User: What is the target, and where is the site?

Expert: It is an RRM domain-containing protein from rosid plants, possibly just one domain of it. The site covers several beta strands and nearby loops.

User: Here are the sequences, numbered sequentially along each chain, without antibody numbering.

Target: MPPSAPIAAPSSYVPVQNVKDNPPCNTLFIGNLGENINEEELRSLLSAQPGFKQMKILRQERHTVCFIEFEDVNSATNVHHNLQGAVIPSSGSVGMRIQYPF

Starting nanobody: QVQLVESGGGSVQAGGSLRLSCAASGNIDGILAEGWFRQAPGKEREGVAALILGLGTTYYADSVKGRFTVSLDNAKNTVYLQMNSLKPEDTALYYCAAQHEKYLGEWKEVFEFDYWGQGTQVTVSA

Computed backbone of the complex, before any changes:
Amino acid sequence: MPPSAPIAAPSSYVPVQNVKDNPPCNTLFIGNLGENINEEELRSLLSAQPGFKQMKILRQERHTVCFIEFEDVNSATNVHHNLQGAVIPSSGSVGMRIQYPF
Amino acid sequence: QVQLVESGGGSVQAGGSLRLSCAASGNIDGILAEGWFRQAPGKEREGVAALILGLGTTYYADSVKGRFTVSLDNAKNTVYLQMNSLKPEDTALYYCAAQHEKYLGEWKEVFEFDYWGQGTQVTVSA
């Protein structure tokens, strides 16, 4: 009896499960936000996450990135998993890349 | 380019203290994060402590929480690692590392620091 193969139907962006990353910590780095990202939209999404503490958005000529701190590792880990690859309207059609920076 | 120079390593007995320094020079205005890493013989390099300069937030590995403190002296462009209550398992080569804003747009499979010092040895005897 062959095992069932799990198939995730592709969308505009599907995160790669089990991708290697740095060890979990309270802080996340978020990239792939697009140069025209709406900061208020991004802040509304992220500040609503349980355990949110503070964030800093960095804008450069061609890209925008974000560092975000949570109260504890579990809160950061939930966001790292749950928002991985999420697409917000002002980012165009690209999905967030969320990494542990340490 | 950015240069990082560690100092303050040495030998101490268990229970002792050391303060490591990481002096940064060169194109330092864009440094966003600085961290301390360590590598013991036969082990993988691990993160010890870090500071996100723009947020003031700090990170500590569980094994050093409560014993180590990272801090910044902006006037000297120097990040310190105060290490108290040292244990033999803290013995390692300690590296300072920095993340610069100019590399934030580059795709990387794993977030990595851009600049690294040569390391300073810390030896803790029982």
């Amino acid at each position: 009896m062959p095992p069932s193969a799990p198939i995730a139907a592709p969308s505009s962006y599907v995160p790669v499960q089990n991708v290697k990353d740095n060890p979990p910590c309270n802080t996340l780095f978020i990239g792939n936000l697009g140069e025209n990202i709406n900061e208020e939209e991004l802040r509304s999404l992220l500040s609503a996450q349980p355990g949110f503490k503070q964030m800093k958005i960095l804008r450069q000529e061609r890209h925008t990135v974000c560092f975000i701190e949570f109260e504890d590792v579990n809160s950061a880990t939930n966001v790292h998993h749950n928002l991985q690859g999420a697409v917000i309207p002002s980012s165009g059609s690209v999905g967030m890349r969320i990494q542990y920076p340490f | 380019q950015v240069q990082l120079v560690e100092s303050g390593g040495g030998s101490v007995q268990a229970g002792g203290s050391l303060r490591l320094s990481c002096a940064a020079s060169g194109n330092i205005d864009g440094i966003l994060a600085e961290g301390w890493f360590r590598q013991a013989p036969g082990k993988e390099r691990e993160g010890v402590a870090a500071l996100i300069l723009g947020l003031g937030t700090t990170y500590y590995a569980d094994s050093v929480k409560g014993r180590f403190t990272v801090s910044l002296d902006n006037a000297k462009n120097t990040v310190y690692l105060q290490m108290n209550s040292l244990k033999p398992e803290d013995t390692a080569l300690y590296y300072c590392a920095a993340q610069h804003e100019k590399y934030l747009g580059e795709w990387k499979e794993v977030f990595e620091f851009d600049y690294w010092g040569q390391g300073t040895q810390v030896t803790v005897s029982a």

How are changes judged?

Expert: Each variant is compared with the best design so far. All structures and effects on binding are computed predictions, not measurements.

User: What does changing the binder's Leu55 to Ala do? This CDR2 leucine contacts target Gln54, Met55, Lys56 and Phe67, with a backbone hydrogen bond to Gln54.

Expert: The variant ranks lower and has no reliable pose. Alanine keeps the backbone but is probably too short to cover those strand residues.

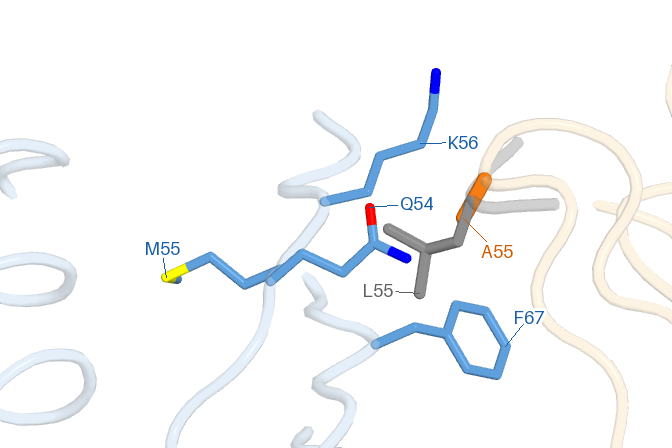
Leu55 to Ala near target Gln54, Met55, Lys56 and Phe67, with the old side chain gray, the new orange and target residues blue. Only one of the repeated predictions is pictured each time, with dashes for its possible hydrogen bonds; some don't hold up in repeat predictions, and the text doesn't count them.

User: What about Leu32 to Phe, Val110 to Glu and Phe111 to Arg? In CDR1, Leu32 touches target Leu58. In CDR3, Val110 meets target Lys20 and Asp21, while Phe111 contacts Phe29, Phe67 and Pro101 and hydrogen-bonds through its backbone to Asn22.

Expert: This is predicted to be very damaging, and the pose is uncertain. Arginine's charge may suit that hydrophobic patch poorly, though the changes cannot be separated.

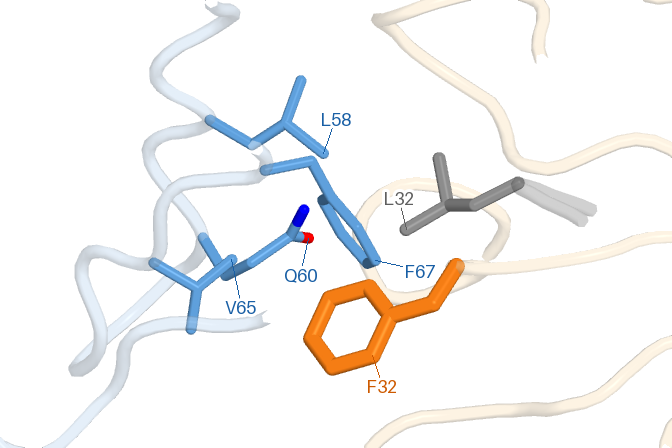
Leu32 to Phe near target Leu58, Gln60, Val65 and Phe67.

User: And Leu32 to Pro, Gly105 to Asp and Phe111 to Tyr? Gly105, in CDR3, has a backbone hydrogen bond to target His63.

Expert: The modelled interaction gets weaker, without a dependable pose. Proline and aspartate could restrict the loops' shapes, and tyrosine brings a hydroxyl to a nonpolar patch.

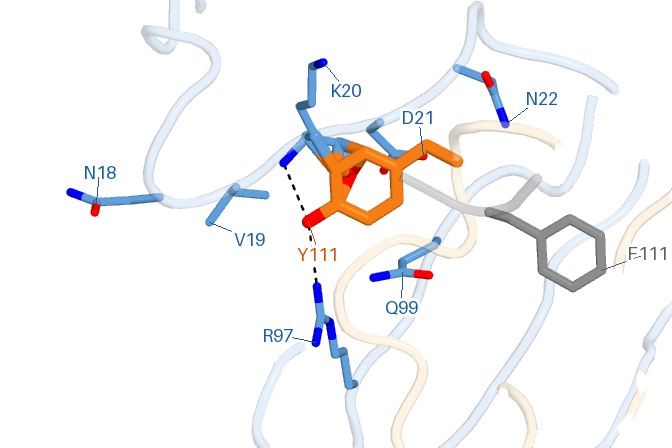
Phe111 to Tyr near target Lys20, Asp21, Asn22 and Gln99.

User: Suppose Thr57 to Arg, Leu104 to Asp and Gly105 to Asp? Thr57, in CDR2, hydrogen-bonds to target Glu69, and Leu104, in CDR3, rests against target Phe29 and Val65.

Expert: That ranks lower, and its placement is unclear. One possible cost is putting a charge where leucine covers hydrophobic side chains.

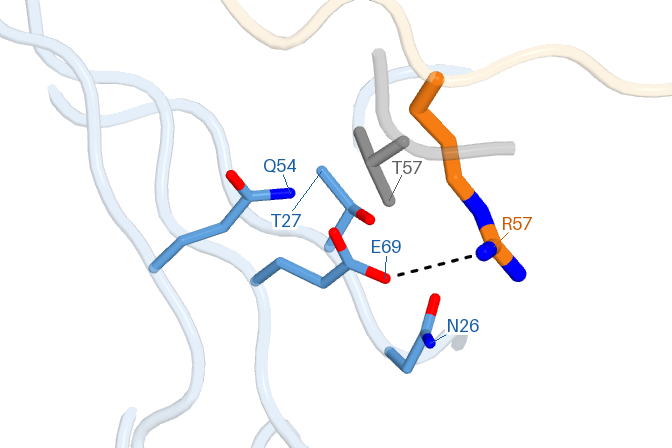
Thr57 to Arg near target Thr27, Gln54 and Glu69.

User: How about Ile52 to Val, Tyr59 to Gln and Phe111 to Tyr? In CDR2, Ile52 contacts target Phe67 and Phe102, and Tyr59 contacts target Cys25 and Phe102.

Expert: Together they are predicted to weaken binding. No trustworthy pose emerges, but the smaller side chains might leave target Phe102 less covered.

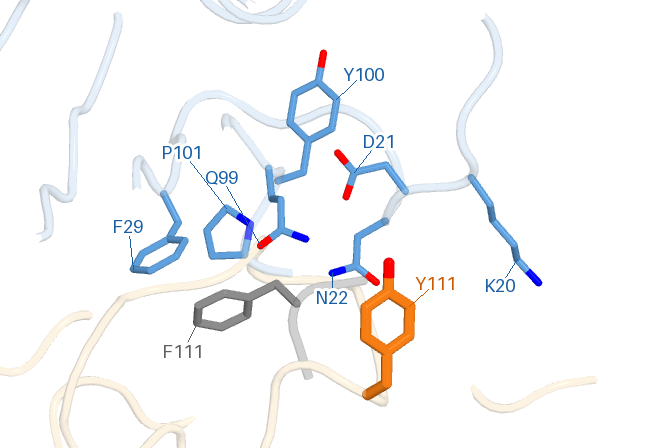
Phe111 to Tyr, overlaid on the earlier pose, near target Asn22, Phe29 and Pro101.

User: What of Gly54 to Ala, Leu55 to Tyr and Phe111 to Trp? Gly54, in CDR2, only grazes target Lys56.

Expert: The variant ranks far lower and lacks a convincing pose. The larger rings may crowd the area around target Phe67, which both Leu55 and Phe111 contact.

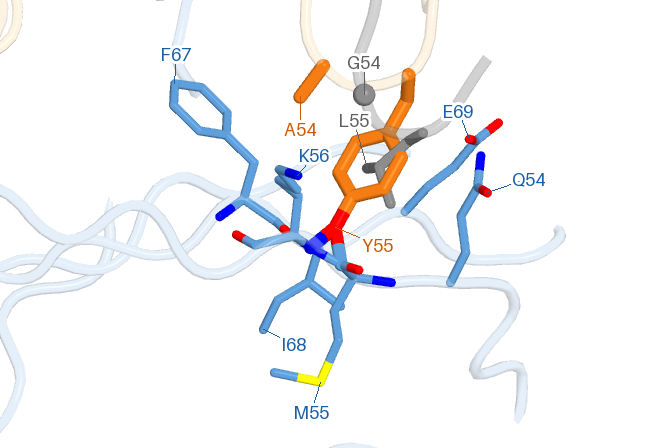
Leu55 to Tyr and Gly54 to Ala near target Gln54, Lys56 and Phe67.

User: And Gly54 to Pro alone, at that same light contact with target Lys56?

Expert: It is predicted to be advantageous and becomes the best design so far. Proline lies against target Lys56, Leu58 and Phe67. Its ring probably adds nonpolar contact and stiffens the loop, outweighing the lost hydrogen bonds from binder Thr57 to target Glu69 and binder Gly105 to target His63.

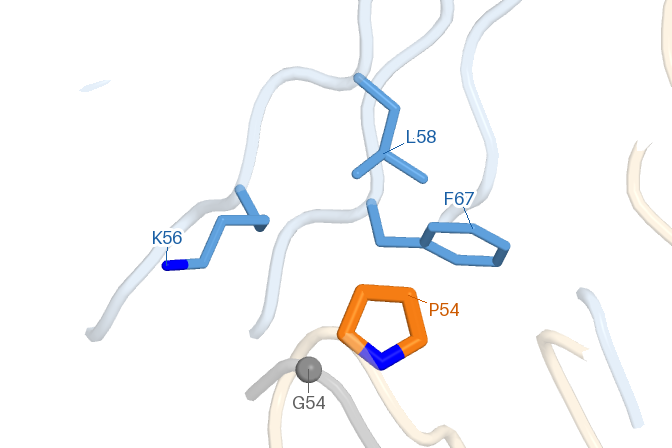
Gly54 to Pro near target Lys56, Leu58 and Phe67.

User: With Pro54 kept, what about Glu101 to His, Phe111 to Tyr and Phe113 to Leu, all in CDR3? Glu101 now brushes target Gln60, Phe111 retains its hydrophobic partners, and Phe113 touches target Phe102.

Expert: The modelled interaction gets weaker. The pose shifts and His101 hydrogen-bonds to target Gln60, but Tyr111 leaves the hydrophobic patch and Leu113 has no steady partner. Losing that aromatic packing likely outweighs the new bond.

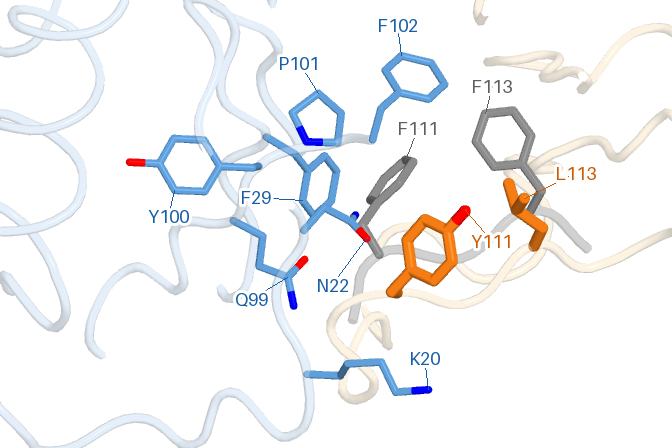
Phe111 to Tyr and Phe113 to Leu near target Phe29, Pro101 and Phe102.

User: Trp107 to Glu? This CDR3 residue makes only glancing contact with target Tyr13.

Expert: It is predicted to be tolerated, ranking about the same, and is not carried forward. Glutamate finds no lasting contact, and tryptophan apparently contributes little in this pose.

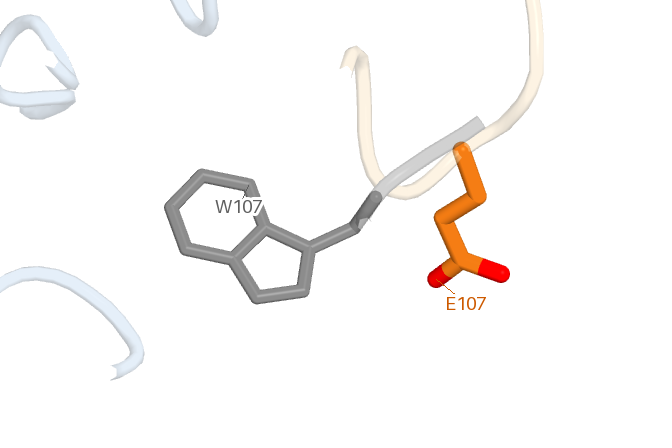
Trp107 to Glu, with the old binder overlaid on the new pose and no target residue close enough to draw.

User: What about Ala50 to Gly, Pro54 to Leu and Phe113 to Ala? Ala50, in CDR2, and Phe113 both touch target Phe102, while Pro54 meets target Lys56, Leu58 and Phe67.

Expert: This is predicted to weaken binding greatly. In a shifted pose, Gly50 hardly reaches target Phe102, Ala113 loses it and Leu54 misses target Lys56. Binder Phe111 also leaves target Phe67. Thinner packing and a looser loop may both contribute.

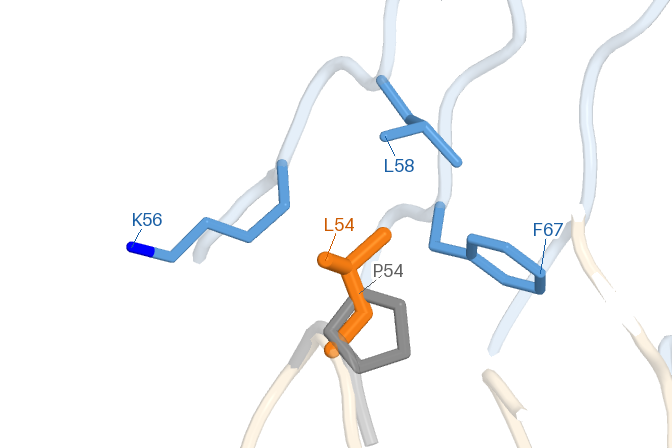
Pro54 to Leu near target Lys56, Leu58 and Phe67.

User: And Ala50 to Gly with Glu101 to Phe and Val110 to Glu? Ala50 touches target Phe102, while Glu101 and Val110 only skim target Gln60 and Gln99, respectively.

Expert: The modelled interaction gets stronger, making this the best design so far. The pose moves, and Glu110 forms a salt bridge with target Arg97. Gly50 just brushes target Phe102, and Phe101 has no steady contact. The charge pairing is a plausible reason, though no variant isolates it.

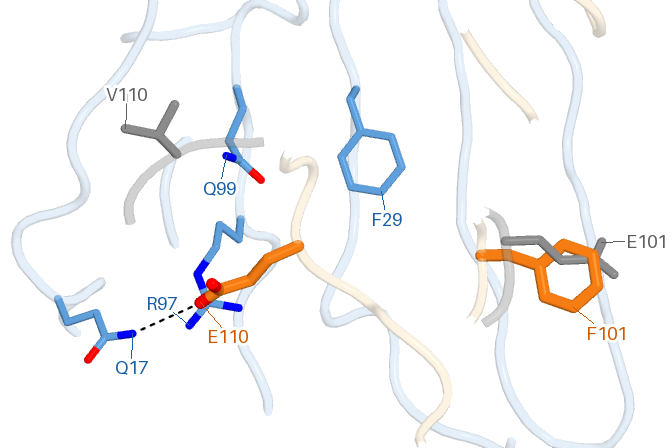
Val110 to Glu and Glu101 to Phe near target Phe29, Arg97 and Gln99, with the old binder overlaid on the new pose.

User: Keeping those, what about Gly50 to Ala, Thr57 to Arg and Tyr103 to Asp? Gly50 grazes target Phe102, Thr57 touches target Glu69, and Tyr103, in CDR3, has no regular partner.

Expert: It ranks far lower. Ala50 regains target Phe102, and Asp103 stays unengaged. Arg57 forms a salt bridge with target Glu69 but sits near the positive target Lys53. Binder Glu110 loses its bridge and Ile52 leaves target Phe102, so these losses and repulsion may outweigh the gains.

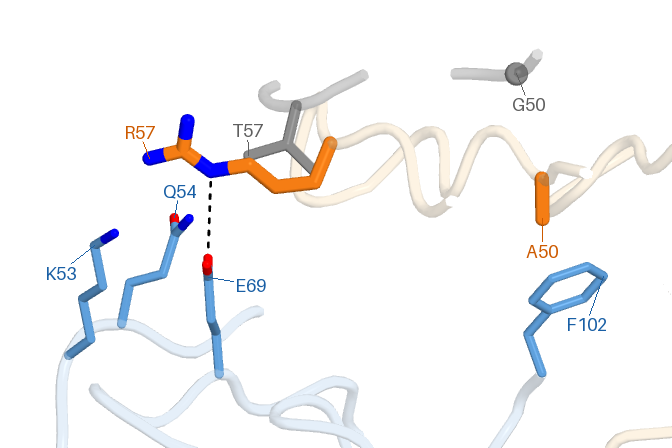
Thr57 to Arg and Gly50 to Ala near target Lys53, Glu69 and Phe102.

User: Ala33 to Ile? This CDR1 alanine has no consistent target contact.

Expert: The change is predicted to be neutral and is not kept. Isoleucine reaches target Phe67 and Phe102, but the pose shifts and binder Trp107 loses its current contacts with target Gln60 and Glu61. Gains and losses seem to cancel.

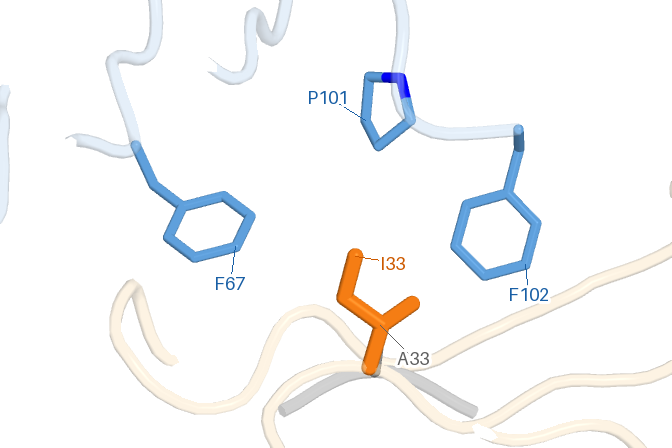
Ala33 to Ile near target Phe67, Pro101 and Phe102.

User: What about Ile52 to Met, where isoleucine sits against target Phe67, Pro101 and Phe102?

Expert: It is predicted to be damaging. Methionine keeps those partners and adds target Thr27, so the contacts do not explain it. Perhaps the stiffer, branched isoleucine fits better.

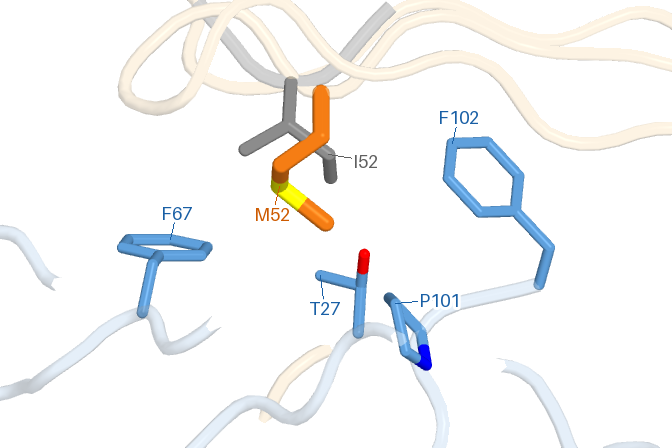
Ile52 to Met near target Thr27, Phe67, Pro101 and Phe102.

User: How about Thr57 to Arg, Tyr103 to Asp and Lys108 to Asp? Thr57 touches target Glu69, Tyr103 has no steady partner, and Lys108, in CDR3, skims target Val65.

Expert: This ranks lower. Arg57 again pairs with target Glu69 near Lys53, and Asp108 only brushes target Asn32 and Arg97. Binder Trp107 loses target Gln60, Glu61 and His63, suggesting a costly CDR3 rearrangement despite new contacts elsewhere.

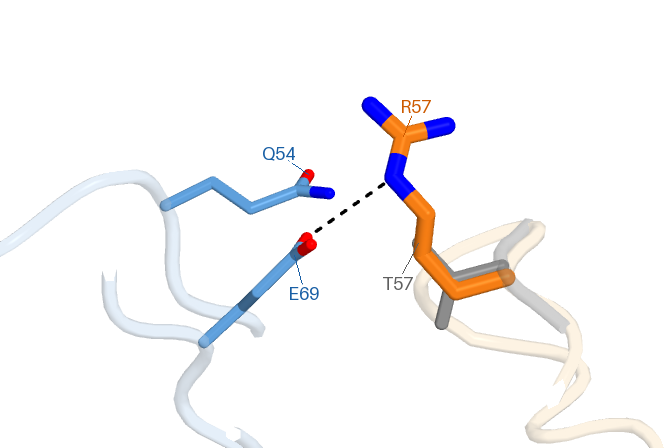
Thr57 to Arg near target Gln54 and Glu69.

User: And Phe111 to Leu alone? The ring contacts target Phe29, Phe67 and Pro101, and its backbone now hydrogen-bonds to target Gln99.

Expert: The modelled interaction gets weaker. Leucine keeps all those partners, though binder Leu32 loses target Leu58. A flat aromatic ring probably fills this patch better.

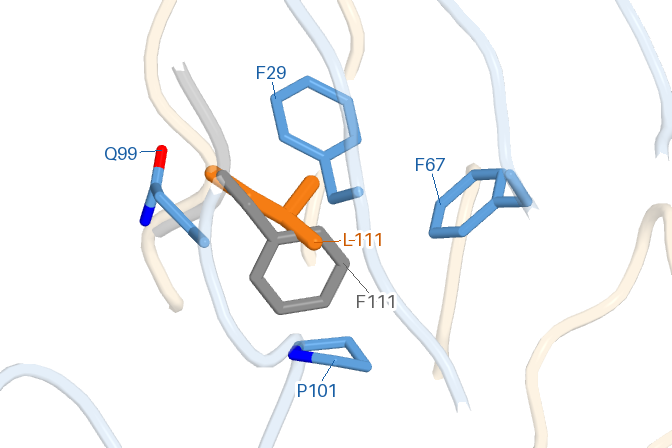
Phe111 to Leu near target Phe29, Phe67, Gln99 and Pro101.

User: What about Thr57 to Arg, Glu109 to Tyr and Glu110 to Ile? Thr57 touches target Glu69. In CDR3, Glu109 hydrogen-bonds to target His63 and the Asn32 backbone, and Glu110 pairs with target Arg97.

Expert: The combination is predicted to be very damaging, with no reliable pose. Isoleucine cannot form the salt bridge, and removing both glutamates may deprive CDR3 of its polar anchors.

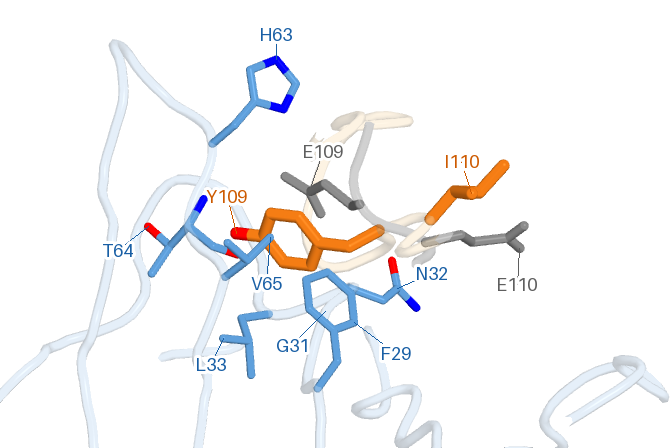
Glu109 to Tyr and Glu110 to Ile, overlaid on the earlier pose, near target Phe29, Asn32 and His63.

User: And Glu34 to Leu, Glu109 to Tyr and Phe111 to Leu? Glu34, in CDR1, grazes target Phe102, and the others have the partners just described.

Expert: It ranks lower. Leu34 still only grazes target Phe102, Tyr109 bonds to target His63 but not Asn32, and Leu111 loses the bond to target Gln99. Since Leu111 ranks lower alone, it may account for part of this.

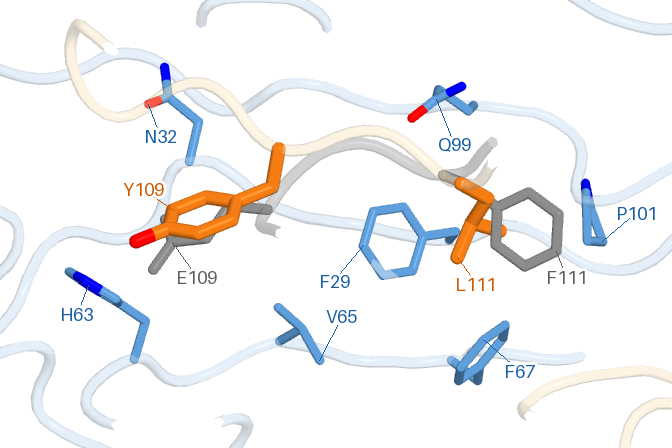
Glu109 to Tyr and Phe111 to Leu near target Phe29, Asn32, His63 and Phe67.

User: What does Phe111 to Val do, at that patch of target Phe29, Phe67 and Pro101?

Expert: It is predicted to weaken binding. Valine keeps target Phe29, Pro101 and the backbone bond to Gln99, but loses Phe67. It is probably too short to span the patch.

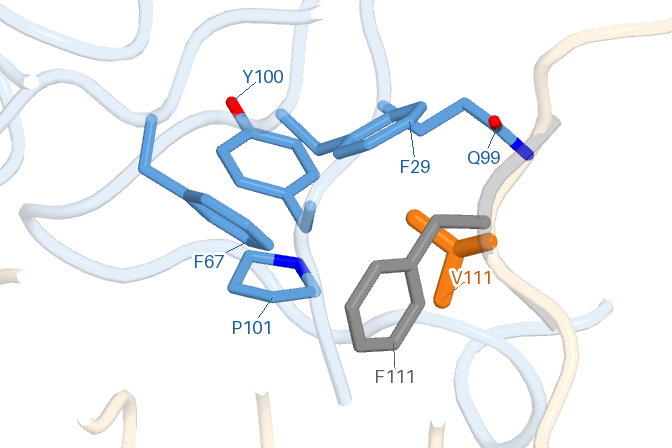
Phe111 to Val near target Phe29, Phe67, Gln99 and Pro101.

User: Which design is best overall?

Expert: The one combining Ala50 to Gly, Gly54 to Pro, Glu101 to Phe and Val110 to Glu. It ranks far higher than the start, with a moderately confident predicted interface.

Final sequence: QVQLVESGGGSVQAGGSLRLSCAASGNIDGILAEGWFRQAPGKEREGVAGLILPLGTTYYADSVKGRFTVSLDNAKNTVYLQMNSLKPEDTALYYCAAQHFKYLGEWKEEFEFDYWGQGTQVTVSA

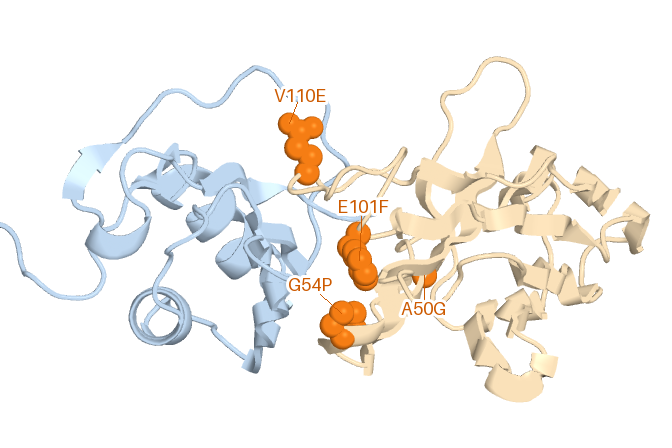
The whole final complex, with the target pale blue, the binder pale orange and side chains that differ from the start as orange spheres.

User: What does this target want from a binder?

Expert: The predictions favor hydrophobic cover over target Phe29, Leu58, Phe67, Pro101 and Phe102. Single changes support phenylalanine at binder position 111, branched isoleucine at 52, compact proline at 54 and leucine over alanine at 55. Binder Leu32, Tyr59 and Phe113 extend that cover, though they are changed only in combinations.

Around this core, the predictions favor binder Glu110 facing target Arg97 and binder Glu109 bonding to target Asn32 and His63, again on evidence from combined changes. They argue against shrinking Leu55 or replacing Phe111. Every variant with arginine at binder position 57 also ranks lower, so a new salt bridge or extra contact does not by itself ensure stronger predicted binding.